# Side-chain swaps in a minibinder against a DUF4183 protein

The target is a DUF4183 domain-containing protein from the Bacillus cereus group.

Target sequence: MIKKWNDCDPKRPLNIIYPSFYRVSNFMYHTIAKEKKYRYTNEDALAEYNSSTILSPHEVSYFNLFVNGVIQPLNTYTINKGELIFLTENFPIIHTPITLQFIIIS

Starting binder sequence: GEILKLEQYRAKDGSQFFKDEDGNSFYIVEEDGKIKLYRIPKSKVEEYLNKDLDISDEIYEYLKQNPDAELAVYDEN

Predicted starting complex, target first:
Amino acid sequence: MIKKWNDCDPKRPLNIIYPSFYRVSNFMYHTIAKEKKYRYTNEDALAEYNSSTILSPHEVSYFNLFVNGVIQPLNTYTINKGELIFLTENFPIIHTPITLQFIIIS
Amino acid sequence: GEILKLEQYRAKDGSQFFKDEDGNSFYIVEEDGKIKLYRIPKSKVEEYLNKDLDISDEIYEYLKQNPDAELAVYDEN
């Protein structure tokens, strides 16, 4: 612990004061892939998993899409409030779990 | 508190950094159902992005030496 204090550069203190505590909220939209389907909405939410709605990109700090537990590049899909659209050449394989994670830091 | 809008960046080893509208840089990890937000100085991020290093190890060592970098922890339960 003391060594960490000695490793600080006292000549260059941080001028920006961040709160030591942010509020972080995590909302998860859950659905499952259906035949030949690129567009998913709140009507596709799996209520048994306590799925959230699909939030607007403008209402969150960041978001991630998982297909079968694998995080997807941002250029492979688009999100609007209540709507997820896959932009890939092929639709997700039927029965594959799909999860959108929405993180709000405030 | 207003919502912190973050722009996502990827380093060569796949590590994700985030930048706010003021240019402050963050590293975000998700462990054991918790989301941890760490502030990383811009100069440190630039160093990591310019080196062919294991960025995860470099960030881990930095955080051990800088316990005040942790800004928030969210517990999903």
């Amino acid at each position: 612990m003391i060594k960490k204090w000695n490793d600080c550069d006292p000549k260059r203190p941080l001028n920006i004061i961040y709160p030591s505590f942010y509020r972080v909220s995590n909302f998860m939209y859950h659905t499952i892939a259906k035949e030949k389907k690129y567009r998913y909405t709140n009507e596709d939410a799996l209520a048994e998993y306590n799925s959230s709605t699909i939030l607007s990109p403008h209402e969150v700090s960041y978001f991630n899409l998982f297909v079968n537990g694998v995080i997807q590049p941002l250029n492979t899909y688009t999100i609007n409030k209540g709507e997820l659209i896959f932009l890939t050449e092929n639709f997700p394989i039927i029965h594959t779990p799909i999860t959108l994670q929405f993180i709000i830091i405030s | 508190g207003e919502i912190l809008k973050l722009e996502q960046y990827r380093a060569k080893d796949g590590s994700q950094f985030f930048k706010d509208e003021d240019g402050n840089s963050f590293y975000i990890v998700e462990e054991d159902g918790k989301i941890k937000l760490y502030r990383i100085p811009k100069s440190k991020v630039e160093e990591y992005l310019n080196k062919d290093l294991d960025i995860s190890d470099e960030i881990y060592e930095y955080l051990k030496q800088n316990p005040d970098a942790e800004l928030a922890v969210y517990d999903e339960n």

However plausible they look, the structures and binding effects here are all computed, not measured.

## The target's aromatic sheet face and its rim

E2R/L37I/L71H vs. the starting design, in predicted binding: advantage to the variant. In a binder loop, H71 rests on target F21, where L71 lay against Y22. Strand residue I37 keeps the leucine's contact with target I105 but leaves Y22, and position 2 still only grazes target I105 and S106. Elsewhere, binder R10 gains hydrogen bonds to target N64 and the Q72 backbone. No one swap can take the credit, and all three carry forward as the running best.

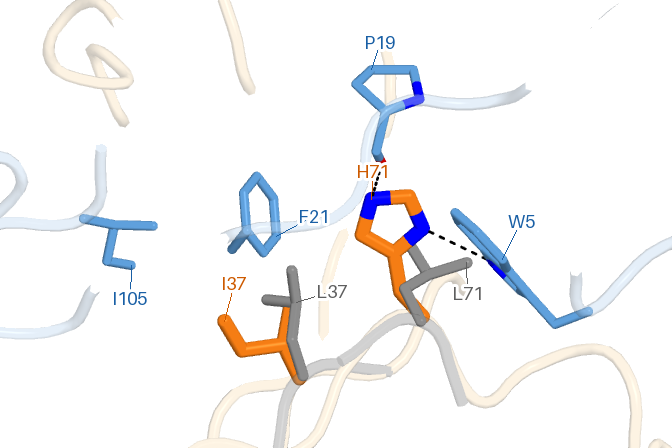
L71H and L37I beside target P19, F21 and I105, with old side chains gray, new ones orange and target residues blue. These views use one predicted model apiece and draw its polar contacts as dashes; a bond that most other predictions lack is treated as absent in the text.

Consider R39W/Y74I/E76Y. Relative to the running best, predicted affinity is lowered. Position 39 has no lasting contact either way. I74 adds target Y22 to the tyrosine's V24 contact, and Y76 covers target V24, N26 and I103, where glutamate only brushed V24. The binder shifts, so the extra packing may come at the expense of overall fit.

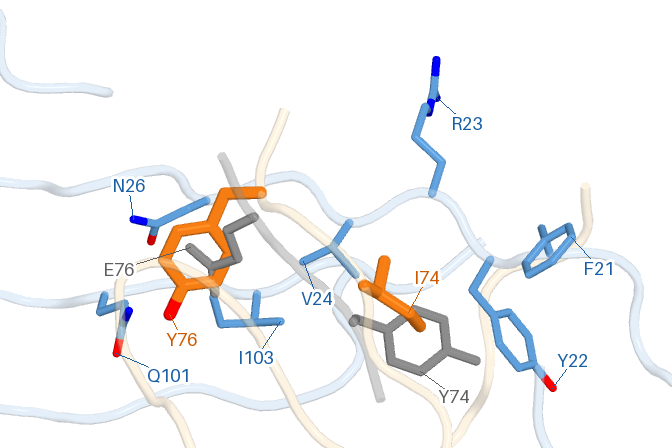
Y74I and E76Y near target Y22, V24, N26 and I103.

Next is L6T/Q8V/R10L. Predicted call: greatly reduces binding. In the running best, L6 touches target S61, Q8 touches target L74, and R10 lies along target I71 while making its hydrogen bonds. The variant has no reliable placement. Leucine cannot replace arginine's polar bonds, though either other swap could also matter.

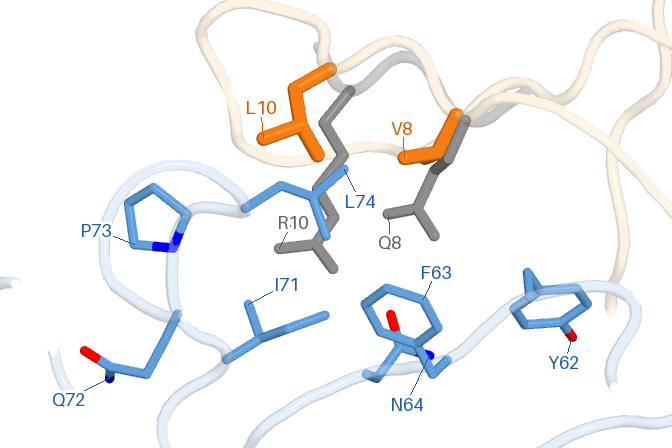
R10L and Q8V near target N64, I71, Q72 and L74.

On this prediction, F18L would make binding much weaker. From the binder's second strand, F18 meets target Y62, and with leucine no dependable complex emerges. Both side chains are hydrophobic, so the ring's reach or flat face probably matters.

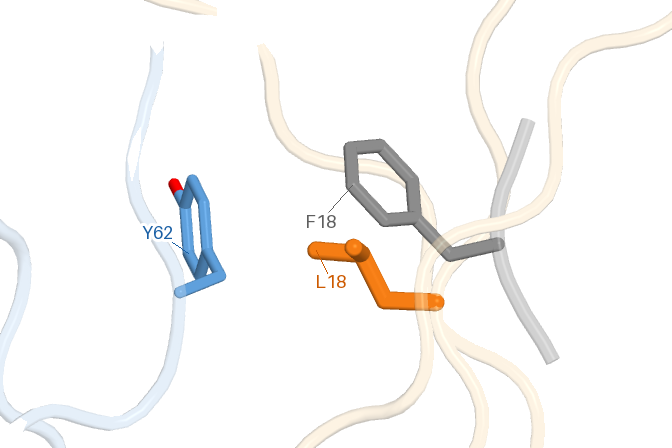
F18L beside target Y62.

## Around target E59, S61 and I105

Per the model, binding after I3Y moves downward from the running best. Loop residue I3 sits against target E59, V60 and I104. Tyrosine keeps these, adds target S61 and S106, and hydrogen-bonds to the H58 backbone. However, the binder repositions and its R10 loses the bonds to target N64 and Q72, which may outweigh the local gain.

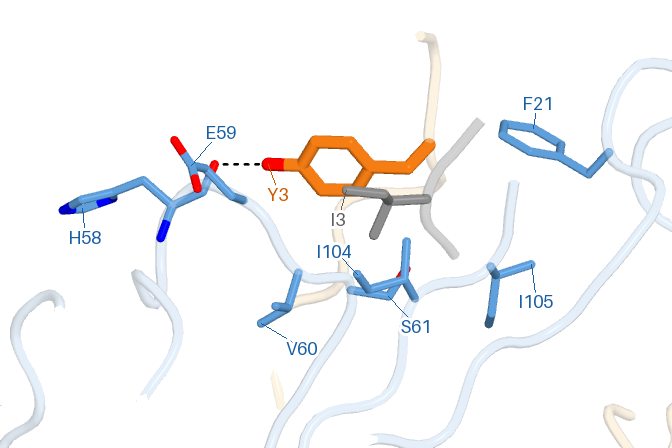
I3Y among target H58, E59, V60, S61 and I104.

L6H/Q8I/H71V vs. the running best, in modelled binding: a large advantage to the running best. The old residues meet target S61, L74 and F21 respectively, and the variant cannot be placed with confidence. With separate patches changed together, the cause is unresolved.

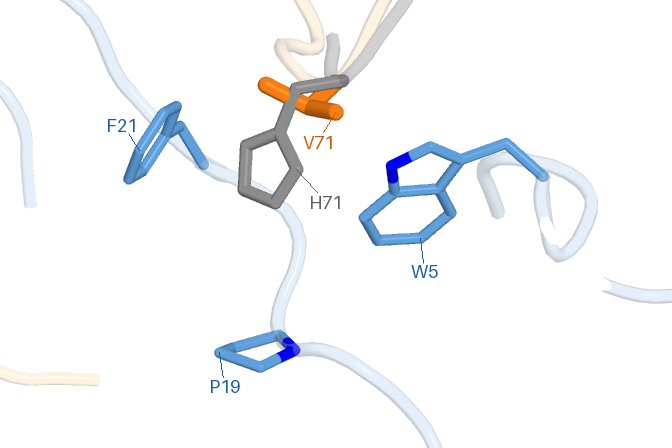
H71V near target W5, P19 and F21.

Consider L6N. Computed affinity falls far below the running best. Binder L6 leans on target S61, whereas asparagine yields no convincing bound structure. The two are similar in size, suggesting that this loop position needs nonpolar surface even though its partner is a serine.

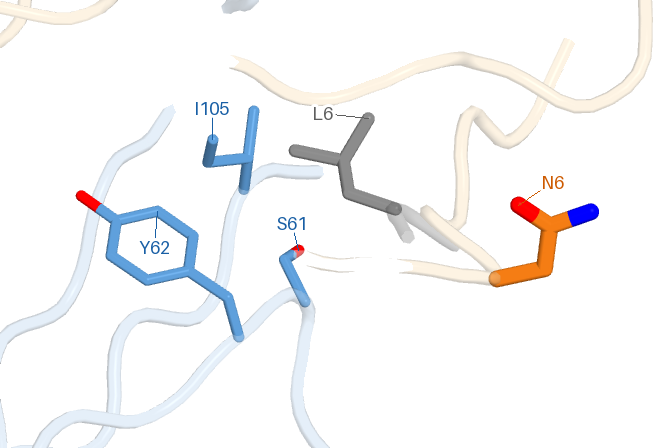
L6N near target S61, Y62 and I105.

Next is I37Y. Predicted call: sharply reduces binding. I37 extends from the binder's fourth strand onto target I105, and the tyrosine variant finds no settled position. A long ring with a polar tip may not fit between the two sheets.

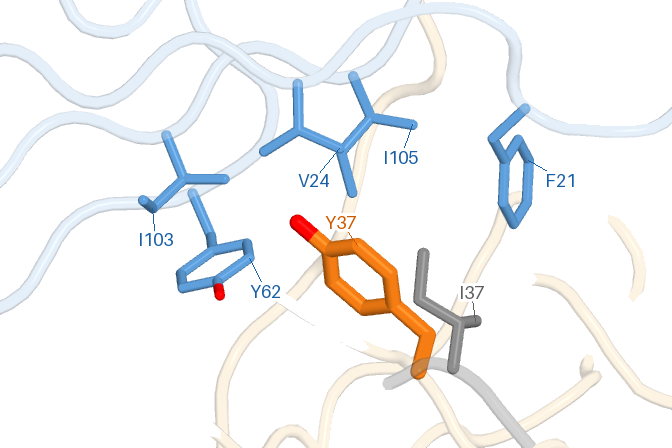
I37Y near target V24, Y62, I103 and I105.

On this prediction, I3L would make binding much stronger. Leucine keeps target E59 and V60 and trades I104 for S61. Farther off, binder F26 reaches target Y22, while binder H71 gains packing with target S20 and a backbone bond with Y22. Moving the side-chain branch away from the backbone may let the whole binder seat better without tyrosine's bulk. I3L joins the running best.

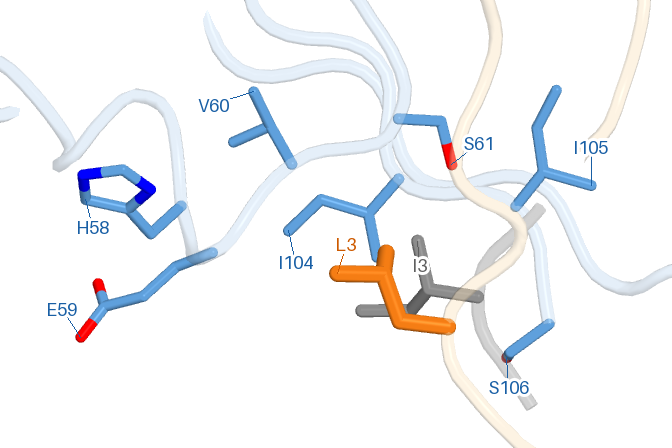
I3L among target E59, V60, S61 and I104.

## The target's Y18–N26 stretch and the adjoining sheet

Per the model, binding after A72P moves upward. A72 only skims target F21, Y22 and V24; proline presses on F21 and makes a backbone hydrogen bond with Y22. Proline has no amide hydrogen, so its carbonyl must be the acceptor, and its ring may hold the loop ready for pairing. Binder R10 gains target L74, binder E30 bonds to target Q101, and binder H71 reaches target Y18. The F26 and H71 contacts that arrived with I3L disappear. A72P joins the running best.

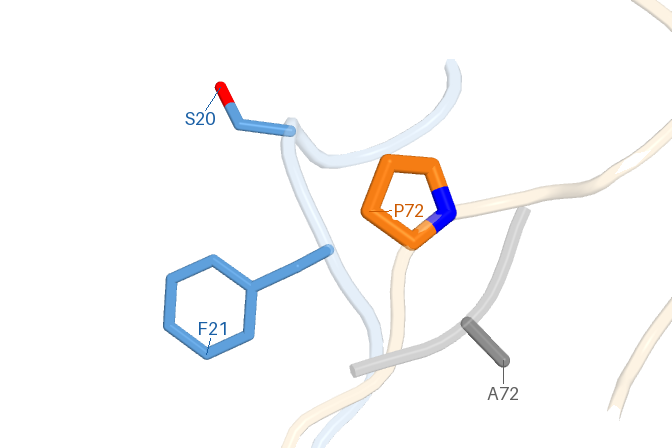
A72P beside target S20 and F21.

R2G/L3M/I28R vs. the running best, in predicted binding: the running best leads by far. R2 hardly engages the target, L3 fits against target E59, V60 and S61, and I28 meets target Y62. The variant's placement is uncertain. Burying a charge at 28 is a plausible cost, but so is a more flexible N-terminus.

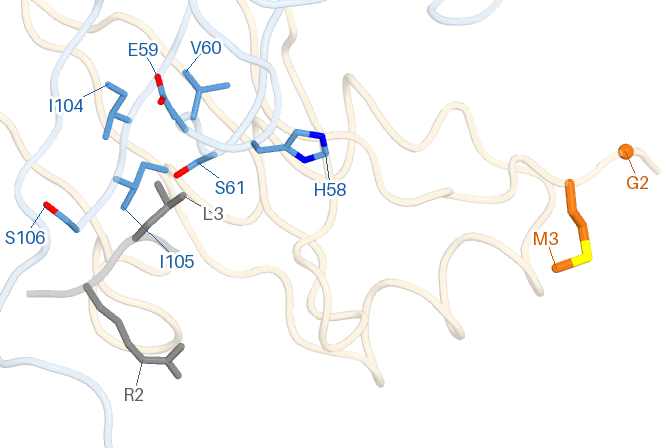
L3M and R2G near target E59, V60, S61, I105 and S106.

Consider N77G. Expected affinity is greatly lowered. The binder's terminal asparagine lies against target N26 and hydrogen-bonds to its backbone, while glycine holds no stable contact. The binder shifts, its H71 lets go of target Y18 and P19, and its Y74 leaves target F21. N77 may therefore anchor this whole edge.

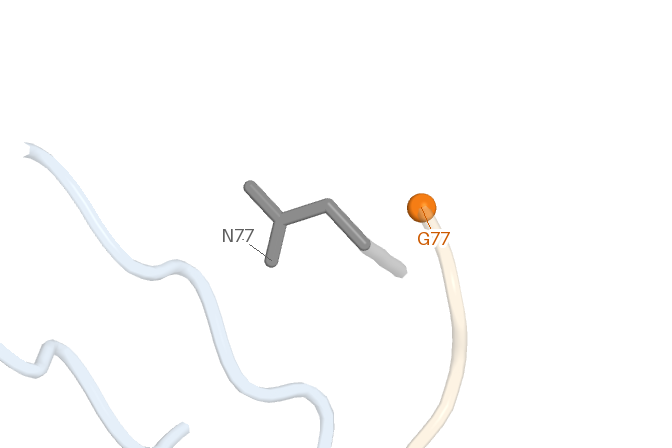
N77G, with no target residue near enough to draw.

Next is L6M/R10H/I37S. Predicted call: greatly reduces binding. No trustworthy complex replaces the one in which L6 meets target S61, R10 bonds to target N64 and Q72, and I37 now touches target Y22 as well as I105. Histidine's shorter reach and serine's small polar side chain could both contribute, and methionine's effect cannot be separated.

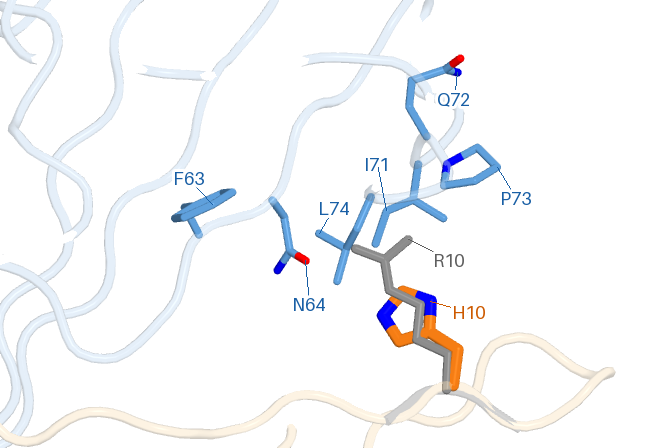
R10H near target N64, I71, Q72 and L74.

On this prediction, D22V/I28F/I37F would make binding far weaker. Binder D22 has no persistent target contact, while I28 meets target Y62 and I37 meets target Y22 and I105. The variant does not dock convincingly. Crowding by the rings would agree with I37Y, although no swap is isolated here.

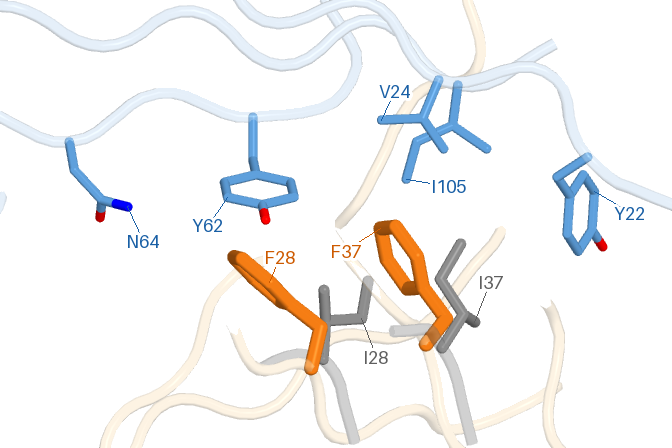
I37F and I28F near target Y22, Y62 and I105.

## The binder's terminal loops and their partners

Per the model, binding after L6A/F18R/N77L moves steeply downward. The original residues engage target S61, Y62 and N26 respectively, and the variant has no well-defined bound arrangement. Each position has already been sensitive to a lone swap, so lost bulk, a lost ring and a lost amide may all count.

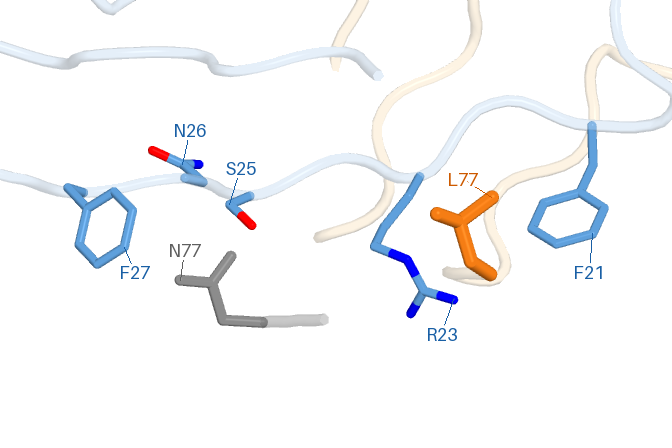
N77L near target S25, N26 and F27.

L4E vs. the running best, in computed binding: a wide advantage to the running best. L4 nestles against target Y22 and I105, and its backbone bonds to target S61 and I105. Glutamate keeps none of this. Binder L3 moves over to target Y22 and I105, abandoning E59, V60 and S61, which suggests the loop slips to keep a charge out of a hydrophobic site.

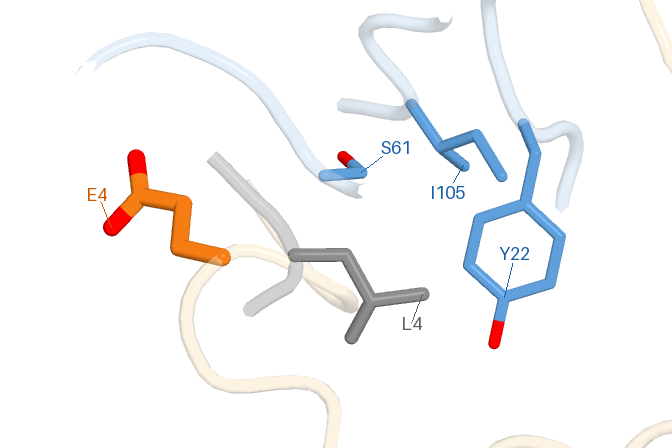
L4E near target Y22, S61 and I105.

Consider L3I/R10Y/H71L. Predicted affinity is lowered substantially. Restored I3 exchanges target S61 for I104, and restored L71 keeps target Y22 but gives up Y18, P19 and F21. Y10 merely grazes the patch where arginine made hydrogen bonds, and binder E30 loses target Q101. Binder K5 and L6 regain contacts along target V60 to Y62, apparently too little to compensate. Only the isoleucine–leucine difference has been tested alone.

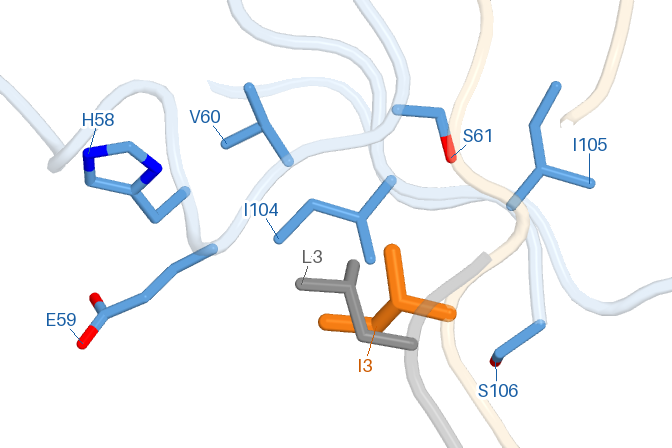
L3I among target E59, V60, S61 and I104.

## What the target wants from a binder

The overall best carries E2R/I3L/L37I/L71H/A72P and is predicted to bind far better than the start, with a confidently modelled interface.

Its sequence: GRLLKLEQYRAKDGSQFFKDEDGNSFYIVEEDGKIKIYRIPKSKVEEYLNKDLDISDEIYEYLKQNPDAEHPVYDEN

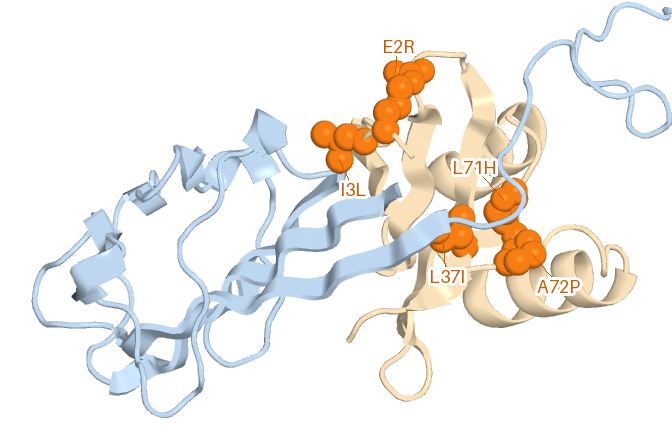
The whole final complex, with the target pale blue, the binder pale orange and side chains that differ from the start as orange spheres.

The predictions favor a closely fitted hydrophobic center. On the binder, that means leucine at 3 against target E59 to S61, leucine at 6 against target S61, and an aromatic ring at 18 with I28 against target Y62. Target Y22 and I105 are best served by aliphatic side chains at binder positions 4 and 37.

Around that center, they favor proline at 72 for target F21 and the Y22 backbone, and asparagine at 77 for target N26. Binder R10, bonding to target N64 and Q72, and binder H71, on the target's Y18–F21 loop, also look useful, though like I28 they are only changed in combination.

They argue against charge at binder position 4, a polar side chain at 6, tyrosine at 3 or 37, and removing the ring at 18 or the side chain at 77. Added local contacts deserve caution when they move the binder, since a gain at one patch can cost hydrogen bonds at another.